The surface this nanobody covers on its target, a bacterial YgiT-type zinc finger domain-containing protein, combines an exposed strand edge with a hydrophobic patch beside a helix, bordered by charged residues.

Target: MLCDICGSEGVKVRQITRTYGKGKDLLVIENIPVITCTHCGESYLTAETLHRIQQIKTNRKNLAVERPVEVASFGS

Starting nanobody: QLQLVESGGGLVQAGGSMRLSCAASGTTGLYSTGWHRQAPGKQRELVAKIEGGPIGYDDSVKGRFTISRDNTKNTVYLQMNSLKVEDTAVYYCAAEEDDDDFRTYWGQGTQVTVSS

Here is the predicted structure of the unmutated complex.
Amino acid sequence: MLCDICGSEGVKVRQITRTYGKGKDLLVIENIPVITCTHCGESYLTAETLHRIQQIKTNRKNLAVERPVEVASFGS
Amino acid sequence: QLQLVESGGGLVQAGGSMRLSCAASGTTGLYSTGWHRQAPGKQRELVAKIEGGPIGYDDSVKGRFTISRDNTKNTVYLQMNSLKVEDTAVYYCAAEEDDDDFRTYWGQGTQVTVSS
Repeated sequence: MLCDICGSEGVKVRQITRTYGKGKDLLVIENIPVITCTHCGESYLTAETLHRIQQIKTNRKNLAVERPVEVASFGS
Repeated sequence: QLQLVESGGGLVQAGGSMRLSCAASGTTGLYSTGWHRQAPGKQRELVAKIEGGPIGYDDSVKGRFTISRDNTKNTVYLQMNSLKVEDTAVYYCAAEEDDDDFRTYWGQGTQVTVSS
């Protein structure tokens, strides 16, 4: 698998979790694959991953499931 | 209110290079910035994006286009090299703010025409 940035071999994939929005509109997207190149050190997302993130953000009612989460406010 | 103003488009020969700029104003912080394009008769498509850190490119532009951001000028650039006729489109700057990253703001677009 070649790096999308520099063209070198030797990429590693890691998964991250990101949150979007806030409060009652909070959306969590888990297992986002981020690619890091061992040669140039850049971290990047594939076009497919970027497209998928946008699909989830725009169609969350069909693509996300509700789960209970604990929320703590720093100031309370 | 966040405003995005693109510049740098125009006519260029195939194989040539061009740099687009997008100046952002009216915001305290941007989560994401990116470029999309819309060719005649087609839907607007992603070209390149800085998604809160990691960068991503559409497969059709990998190795030819480079997105970058200058935080001191609050400006996003798209360096386009090895241009092809199929890159002809209106290019739109897009951004999402830190405080409201579900809402995408769009610029007015700048025409890029690649002649053979």

Numbering runs sequentially along each chain, without an antibody scheme. All structures and binding outcomes here are computed rather than measured.

## Design 1: Y57→K

Problem: Binder Y57, in the CDR2 loop, rests against target I5. Does Y57→K make a tighter or a looser binder?

Solution: Far looser, by prediction, with no reliable pose. Lysine probably makes a poor partner for the nonpolar isoleucine.

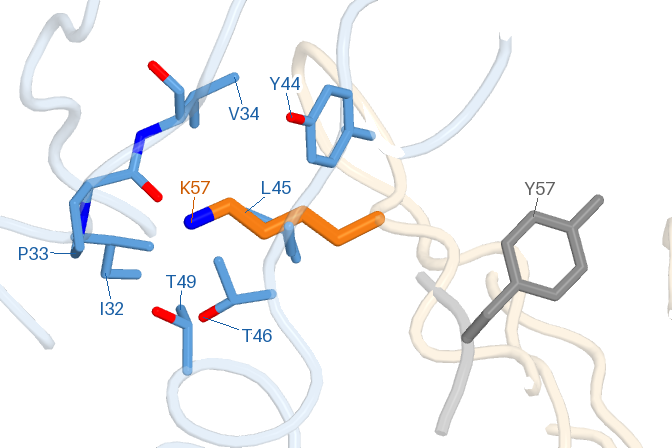
Y57→K overlaid on the earlier pose, with the old side chain gray, the new one orange, and target residues including V34, Y44 and L45 blue. Here and below, any dashes link polar atoms that lie close in one sampled model; the discussion ignores those that don't recur across predictions.

## Design 2: E51→D and E97→P

Problem: Binder E51, in CDR2, touches target L45 and L50 and hydrogen-bonds to target Y20 and, through backbone, R18. Binder E97, in CDR3, has no stable contact. Do E51→D and E97→P damage the interface?

Solution: Yes, predicted binding suffers, and the pose is uncertain. Aspartate may be too short, or proline may distort CDR3.

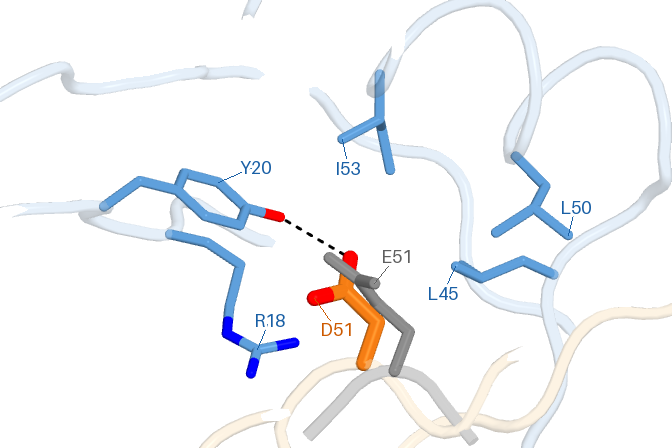
E51→D beside target R18, Y20, L45 and L50.

## Design 3: G52→E

Problem: Binder G52, in CDR2, just grazes target R18. Is G52→E worse at binding than the best design so far?

Solution: Yes, it is predicted to be far worse. No clear pose emerges despite the complementary charge, suggesting little room for a side chain.

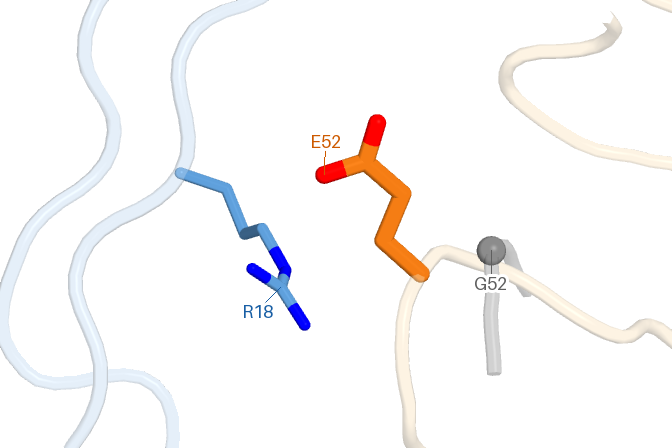
G52→E beside target R18.

## Design 4: G56→W

Problem: Binder G56, in CDR2, brushes target L45 and L50. Would G56→W be an upgrade?

Solution: No, a large predicted downgrade, without a dependable pose. Tryptophan is probably too bulky for the space.

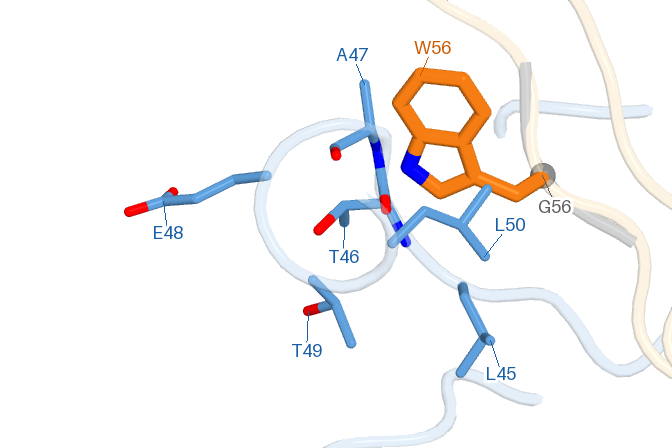
G56→W overlaid on the earlier pose, near target L45, A47 and L50.

## Design 5: E51→Y

Problem: Binder E51 lies among target R18, Y20, L45 and L50. Is a colleague right that E51→Y binds more poorly?

Solution: Yes, far more poorly in the prediction, which leaves the pose unresolved. A rigid ring may not fit where flexible glutamate does.

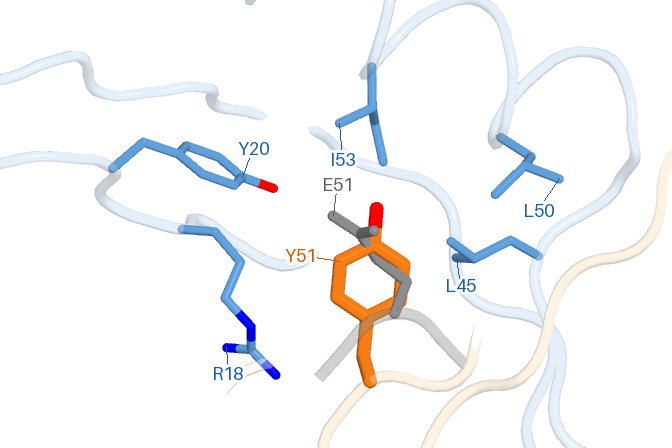
E51→Y among target R18, Y20, L45 and L50.

## Design 6: Y57→M

Problem: Binder Y57 lays its ring on target I5. Does Y57→M tighten or loosen binding?

Solution: It loosens predicted binding, and placement is uncertain. Methionine is hydrophobic but presumably cannot reproduce tyrosine's shape.

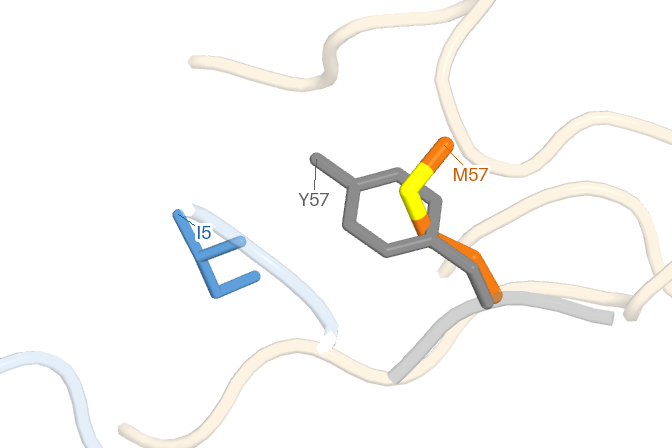
Y57→M beside target I5.

## Design 7: G52→Q and D101→F

Problem: Binder G52 skims target R18. Binder D101, in CDR3, touches target Y20 and hydrogen-bonds to target G21 and K57. Do G52→Q and D101→F harm the interface?

Solution: Yes, binding is expected to suffer greatly. With no trustworthy pose, crowding at 52 and disruption at 101 are both plausible.

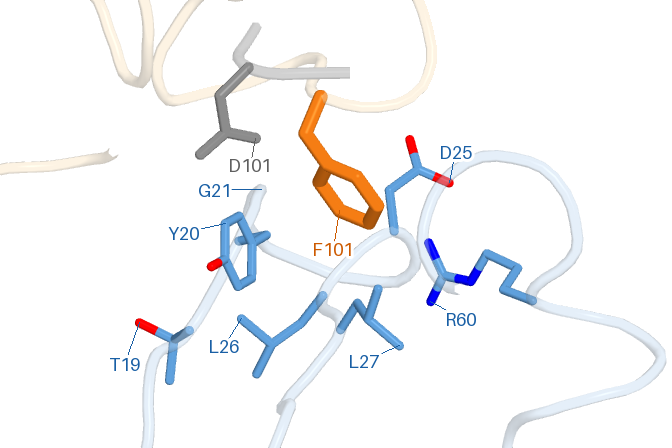
D101→F near target Y20, G21 and L27.

## Design 8: F102→Y

Problem: Binder F102, in CDR3, nestles against target Y20, G21, L27 and K57. Is F102→Y worse at binding?

Solution: No, the predictions are comparable, and F102 stays. Tyrosine keeps those contacts except target L27. Binder D101 loses contacts with target Y20 and G21, while binder E51 gains a salt bridge to target K57, perhaps compensating.

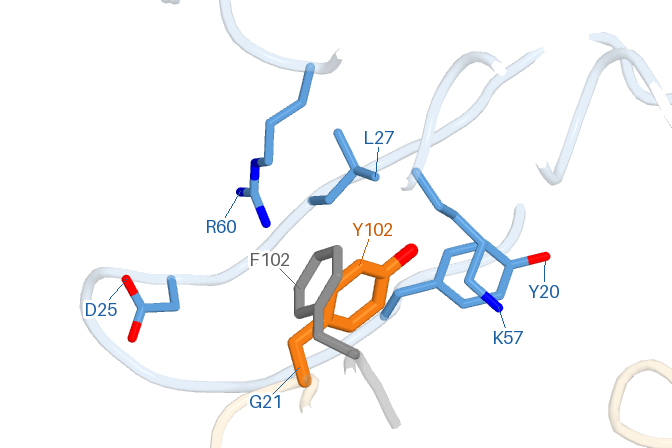
F102→Y among target Y20, G21, L27 and K57.

## Design 9: T28→S and D101→P

Problem: Binder T28, in CDR1, has no lasting contact, while binder D101 meets target Y20, G21 and K57. Would T28→S with D101→P be an upgrade?

Solution: Yes, a large predicted upgrade, and both substitutions carry forward. Proline sits against target Y20 and G21 and keeps the backbone hydrogen bond to target K57. Binder K49 gains a hydrogen bond to target Q54. Proline may steady the loop, though S28, still without stable contacts, could contribute indirectly.

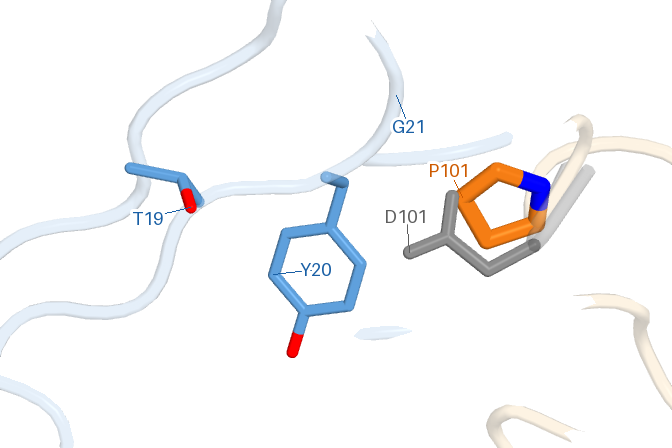
D101→P beside target T19, Y20 and G21.

## Design 10: E51→A

Problem: Binder E51 now touches target I53 as well as R18, Y20, L45 and L50. Is it true, as a colleague thinks, that E51→A weakens binding?

Solution: Yes, predicted binding falls sharply, with no settled pose. Alanine probably leaves a gap, and its side chain cannot hydrogen-bond.

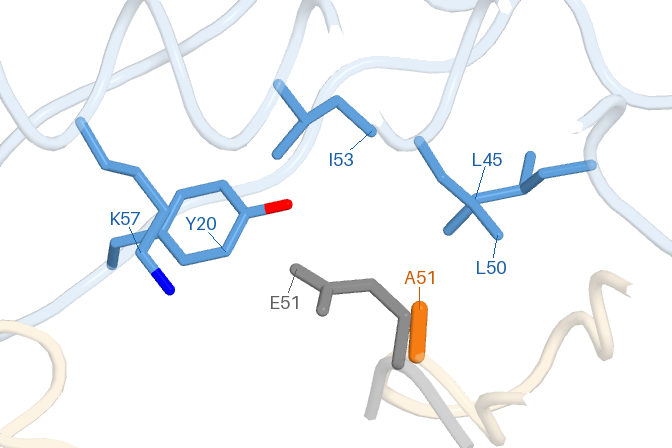
E51→A among target Y20, L45, L50 and I53.

## Design 11: Y57→W

Problem: Binder Y57 still leans on target I5. Is Y57→W tighter or looser than the best design so far?

Solution: Much looser, as modelled. Tryptophan touches target I5 and Y44, but binder K49 and E96 lose hydrogen bonds to target Q54. The larger ring may shift the nanobody out of position.

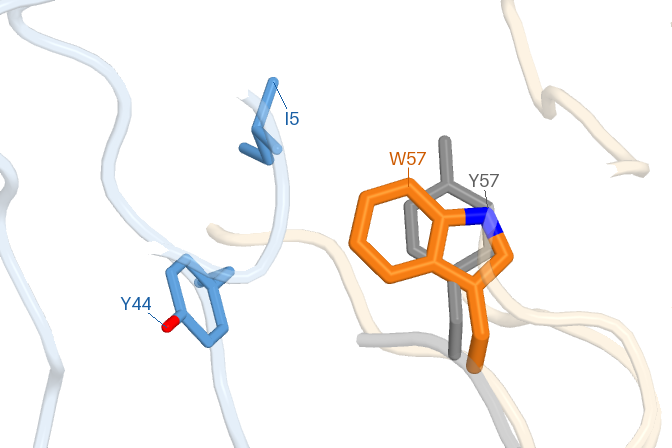
Y57→W beside target I5 and Y44.

## Design 12: P101→G

Problem: Binder P101 lies against target Y20 and G21, and its backbone bonds to target K57. Does P101→G damage the interface?

Solution: Yes, computed binding suffers. Of those contacts, only the backbone bond survives, suggesting that proline's packing or rigidity matters.

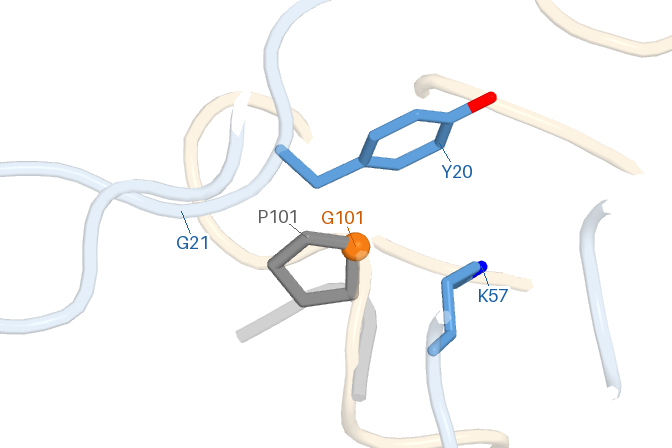
P101→G near target Y20, G21 and K57.

## Design 13: G52→T

Problem: Binder G52 now makes a backbone hydrogen bond to target R18. Is G52→T worse at binding?

Solution: Yes, far worse by prediction, with no convincing pose. Branched threonine may crowd the site or resist a backbone shape that glycine allows.

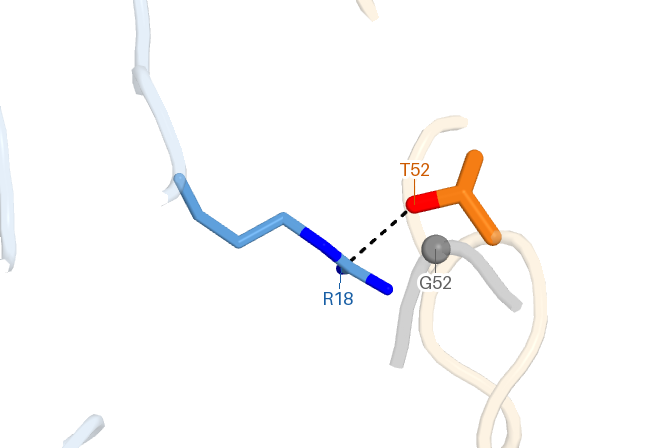
G52→T beside target R18.

## Design 14: Y57→F and F102→S

Problem: Binder Y57 contacts target I5, and binder F102 contacts target Y20, G21, L27 and K57. Would swapping in Y57→F and F102→S be an upgrade?

Solution: No, a steep predicted downgrade, and the pose is doubtful. Losing the ring at 102 is a plausible cause, but the missing hydroxyl at 57 could also matter.

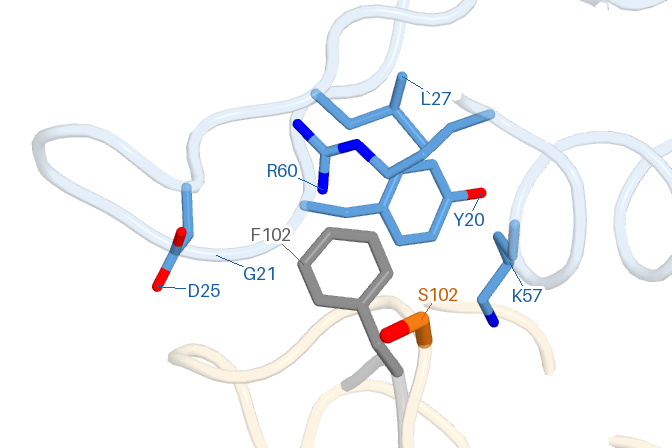
F102→S among target Y20, G21, L27 and K57.

## Design 15: P54→L

Problem: Binder P54, in CDR2, touches target Y44 and L45. A colleague thinks P54→L binds more poorly. Is that so?

Solution: No, it is predicted to bind more strongly, and it carries forward. Leucine reaches target R18, V34, S43 and L45, probably covering the strands more fully than compact proline.

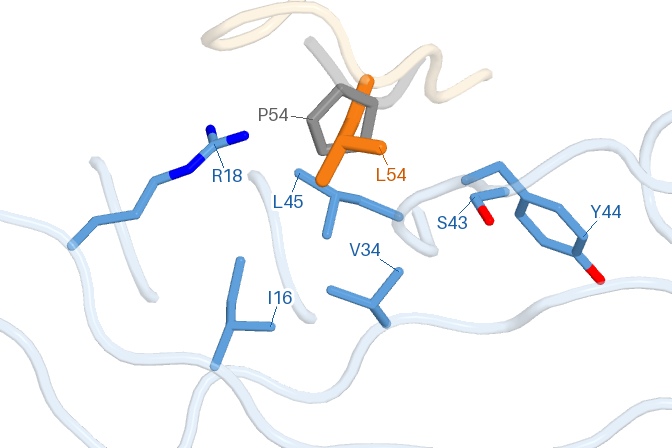
P54→L among target R18, V34, S43, Y44 and L45.

## Design 16: E96→R and F102→V

Problem: In CDR3, binder E96 forms a salt bridge with target K57, while binder F102 touches target Y20, L27 and K57. Do E96→R and F102→V tighten or loosen binding?

Solution: Predicted binding is far looser, with no reliable placement. Arginine may repel the lysine, valine may underfill the ring's site, or both.

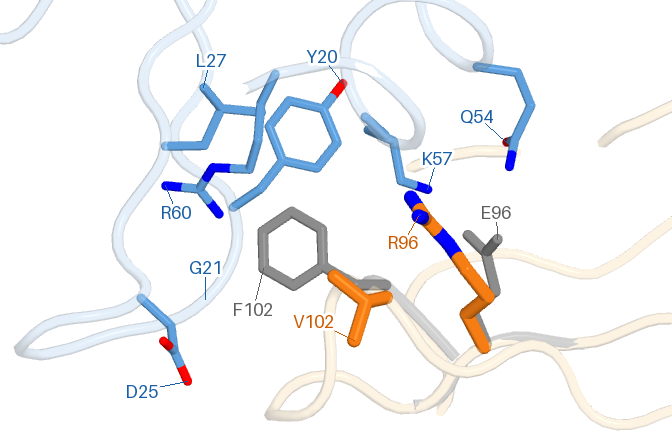
E96→R and F102→V overlaid on the earlier pose, near target Y20, L27, Q54 and K57.

## Design 17: I55→K and G56→V

Problem: In CDR2, binder I55 pairs backbone to backbone with target L45, and binder G56 grazes target L45 and L50. Do I55→K and G56→V hurt the interface?

Solution: No, predicted binding holds, though neither is kept. Lysine preserves the pairing and touches target I5, while valine meets target L45, A47 and L50. Binder E51 loses its hydrogen bond to target Y20, possibly offsetting the added packing.

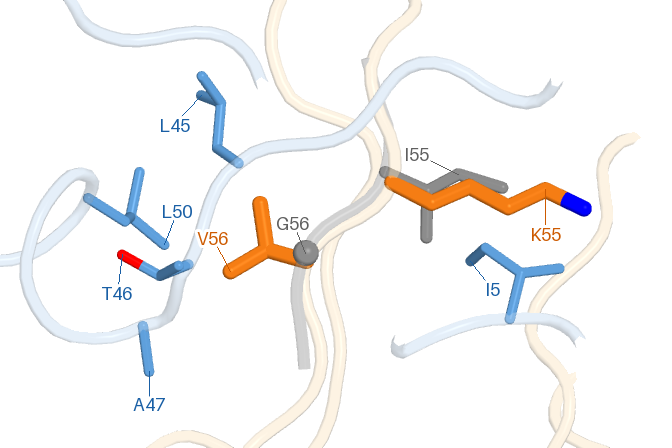
I55→K and G56→V near target I5, L45, A47 and L50.

## Design 18: Y31→Q and K49→D

Problem: Binder Y31, in CDR1, hydrogen-bonds to target R18 and Y20. Binder K49, in CDR2, touches target L50 near the like-charged target K57. Is Y31→Q with K49→D worse at binding?

Solution: No, predicted binding is comparable, and neither is kept. Glutamine touches target Y20 without those hydrogen bonds, and aspartate still meets target L50. Reduced repulsion and a new salt bridge from binder E51 to target R18 may balance the loss.

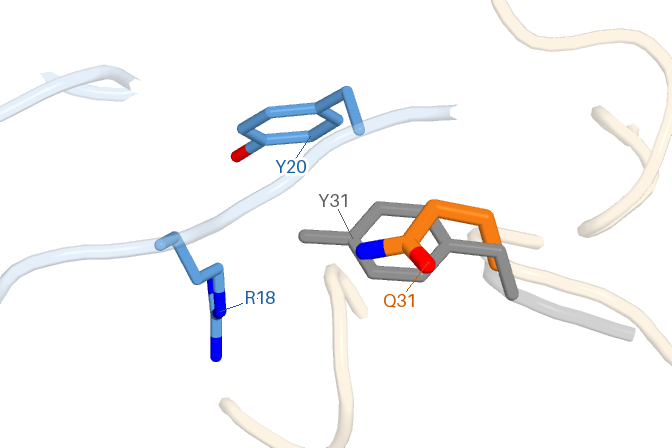
Y31→Q beside target R18 and Y20.

## What this target wants

The best design overall carries T28→S, P54→L and D101→P. It has a confidently modelled interface and is predicted to bind far better than the start.

Final nanobody: QLQLVESGGGLVQAGGSMRLSCAASGTSGLYSTGWHRQAPGKQRELVAKIEGGLIGYDDSVKGRFTISRDNTKNTVYLQMNSLKVEDTAVYYCAAEEDDDPFRTYWGQGTQVTVSS

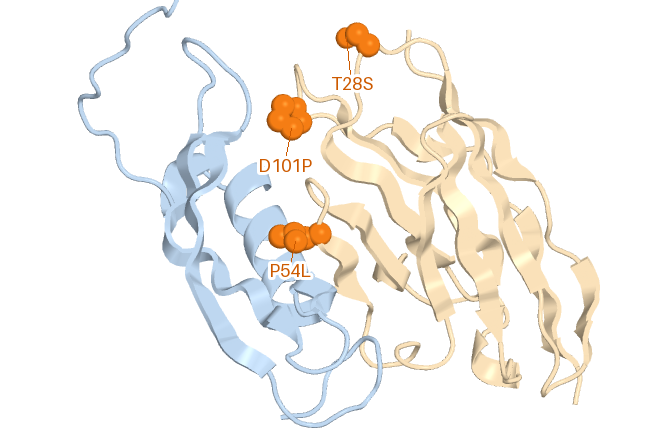
The final complex, with the target pale blue, the binder pale orange, and the side chains from T28→S, P54→L and D101→P as orange spheres.

The predictions favor a closely fitted CDR2: glutamate at 51 between target Y20 and the leucines, glycine at 52 beside target R18, leucine at 54 across the strands, and tyrosine at 57 on target I5. Position 55 pairs through its backbone, which may explain why lysine is tolerated there alongside valine at 56.

In CDR3, they favor proline at 101 against target Y20 and G21, and phenylalanine or tyrosine at 102. Glutamate at 96 complements target K57, although the evidence against reversing that charge or shrinking 102 comes only from paired substitutions.

The predictions argue against side chains at 52, tryptophan at 56, and changing the size or shape of 51 or 57, even when a larger residue adds contacts.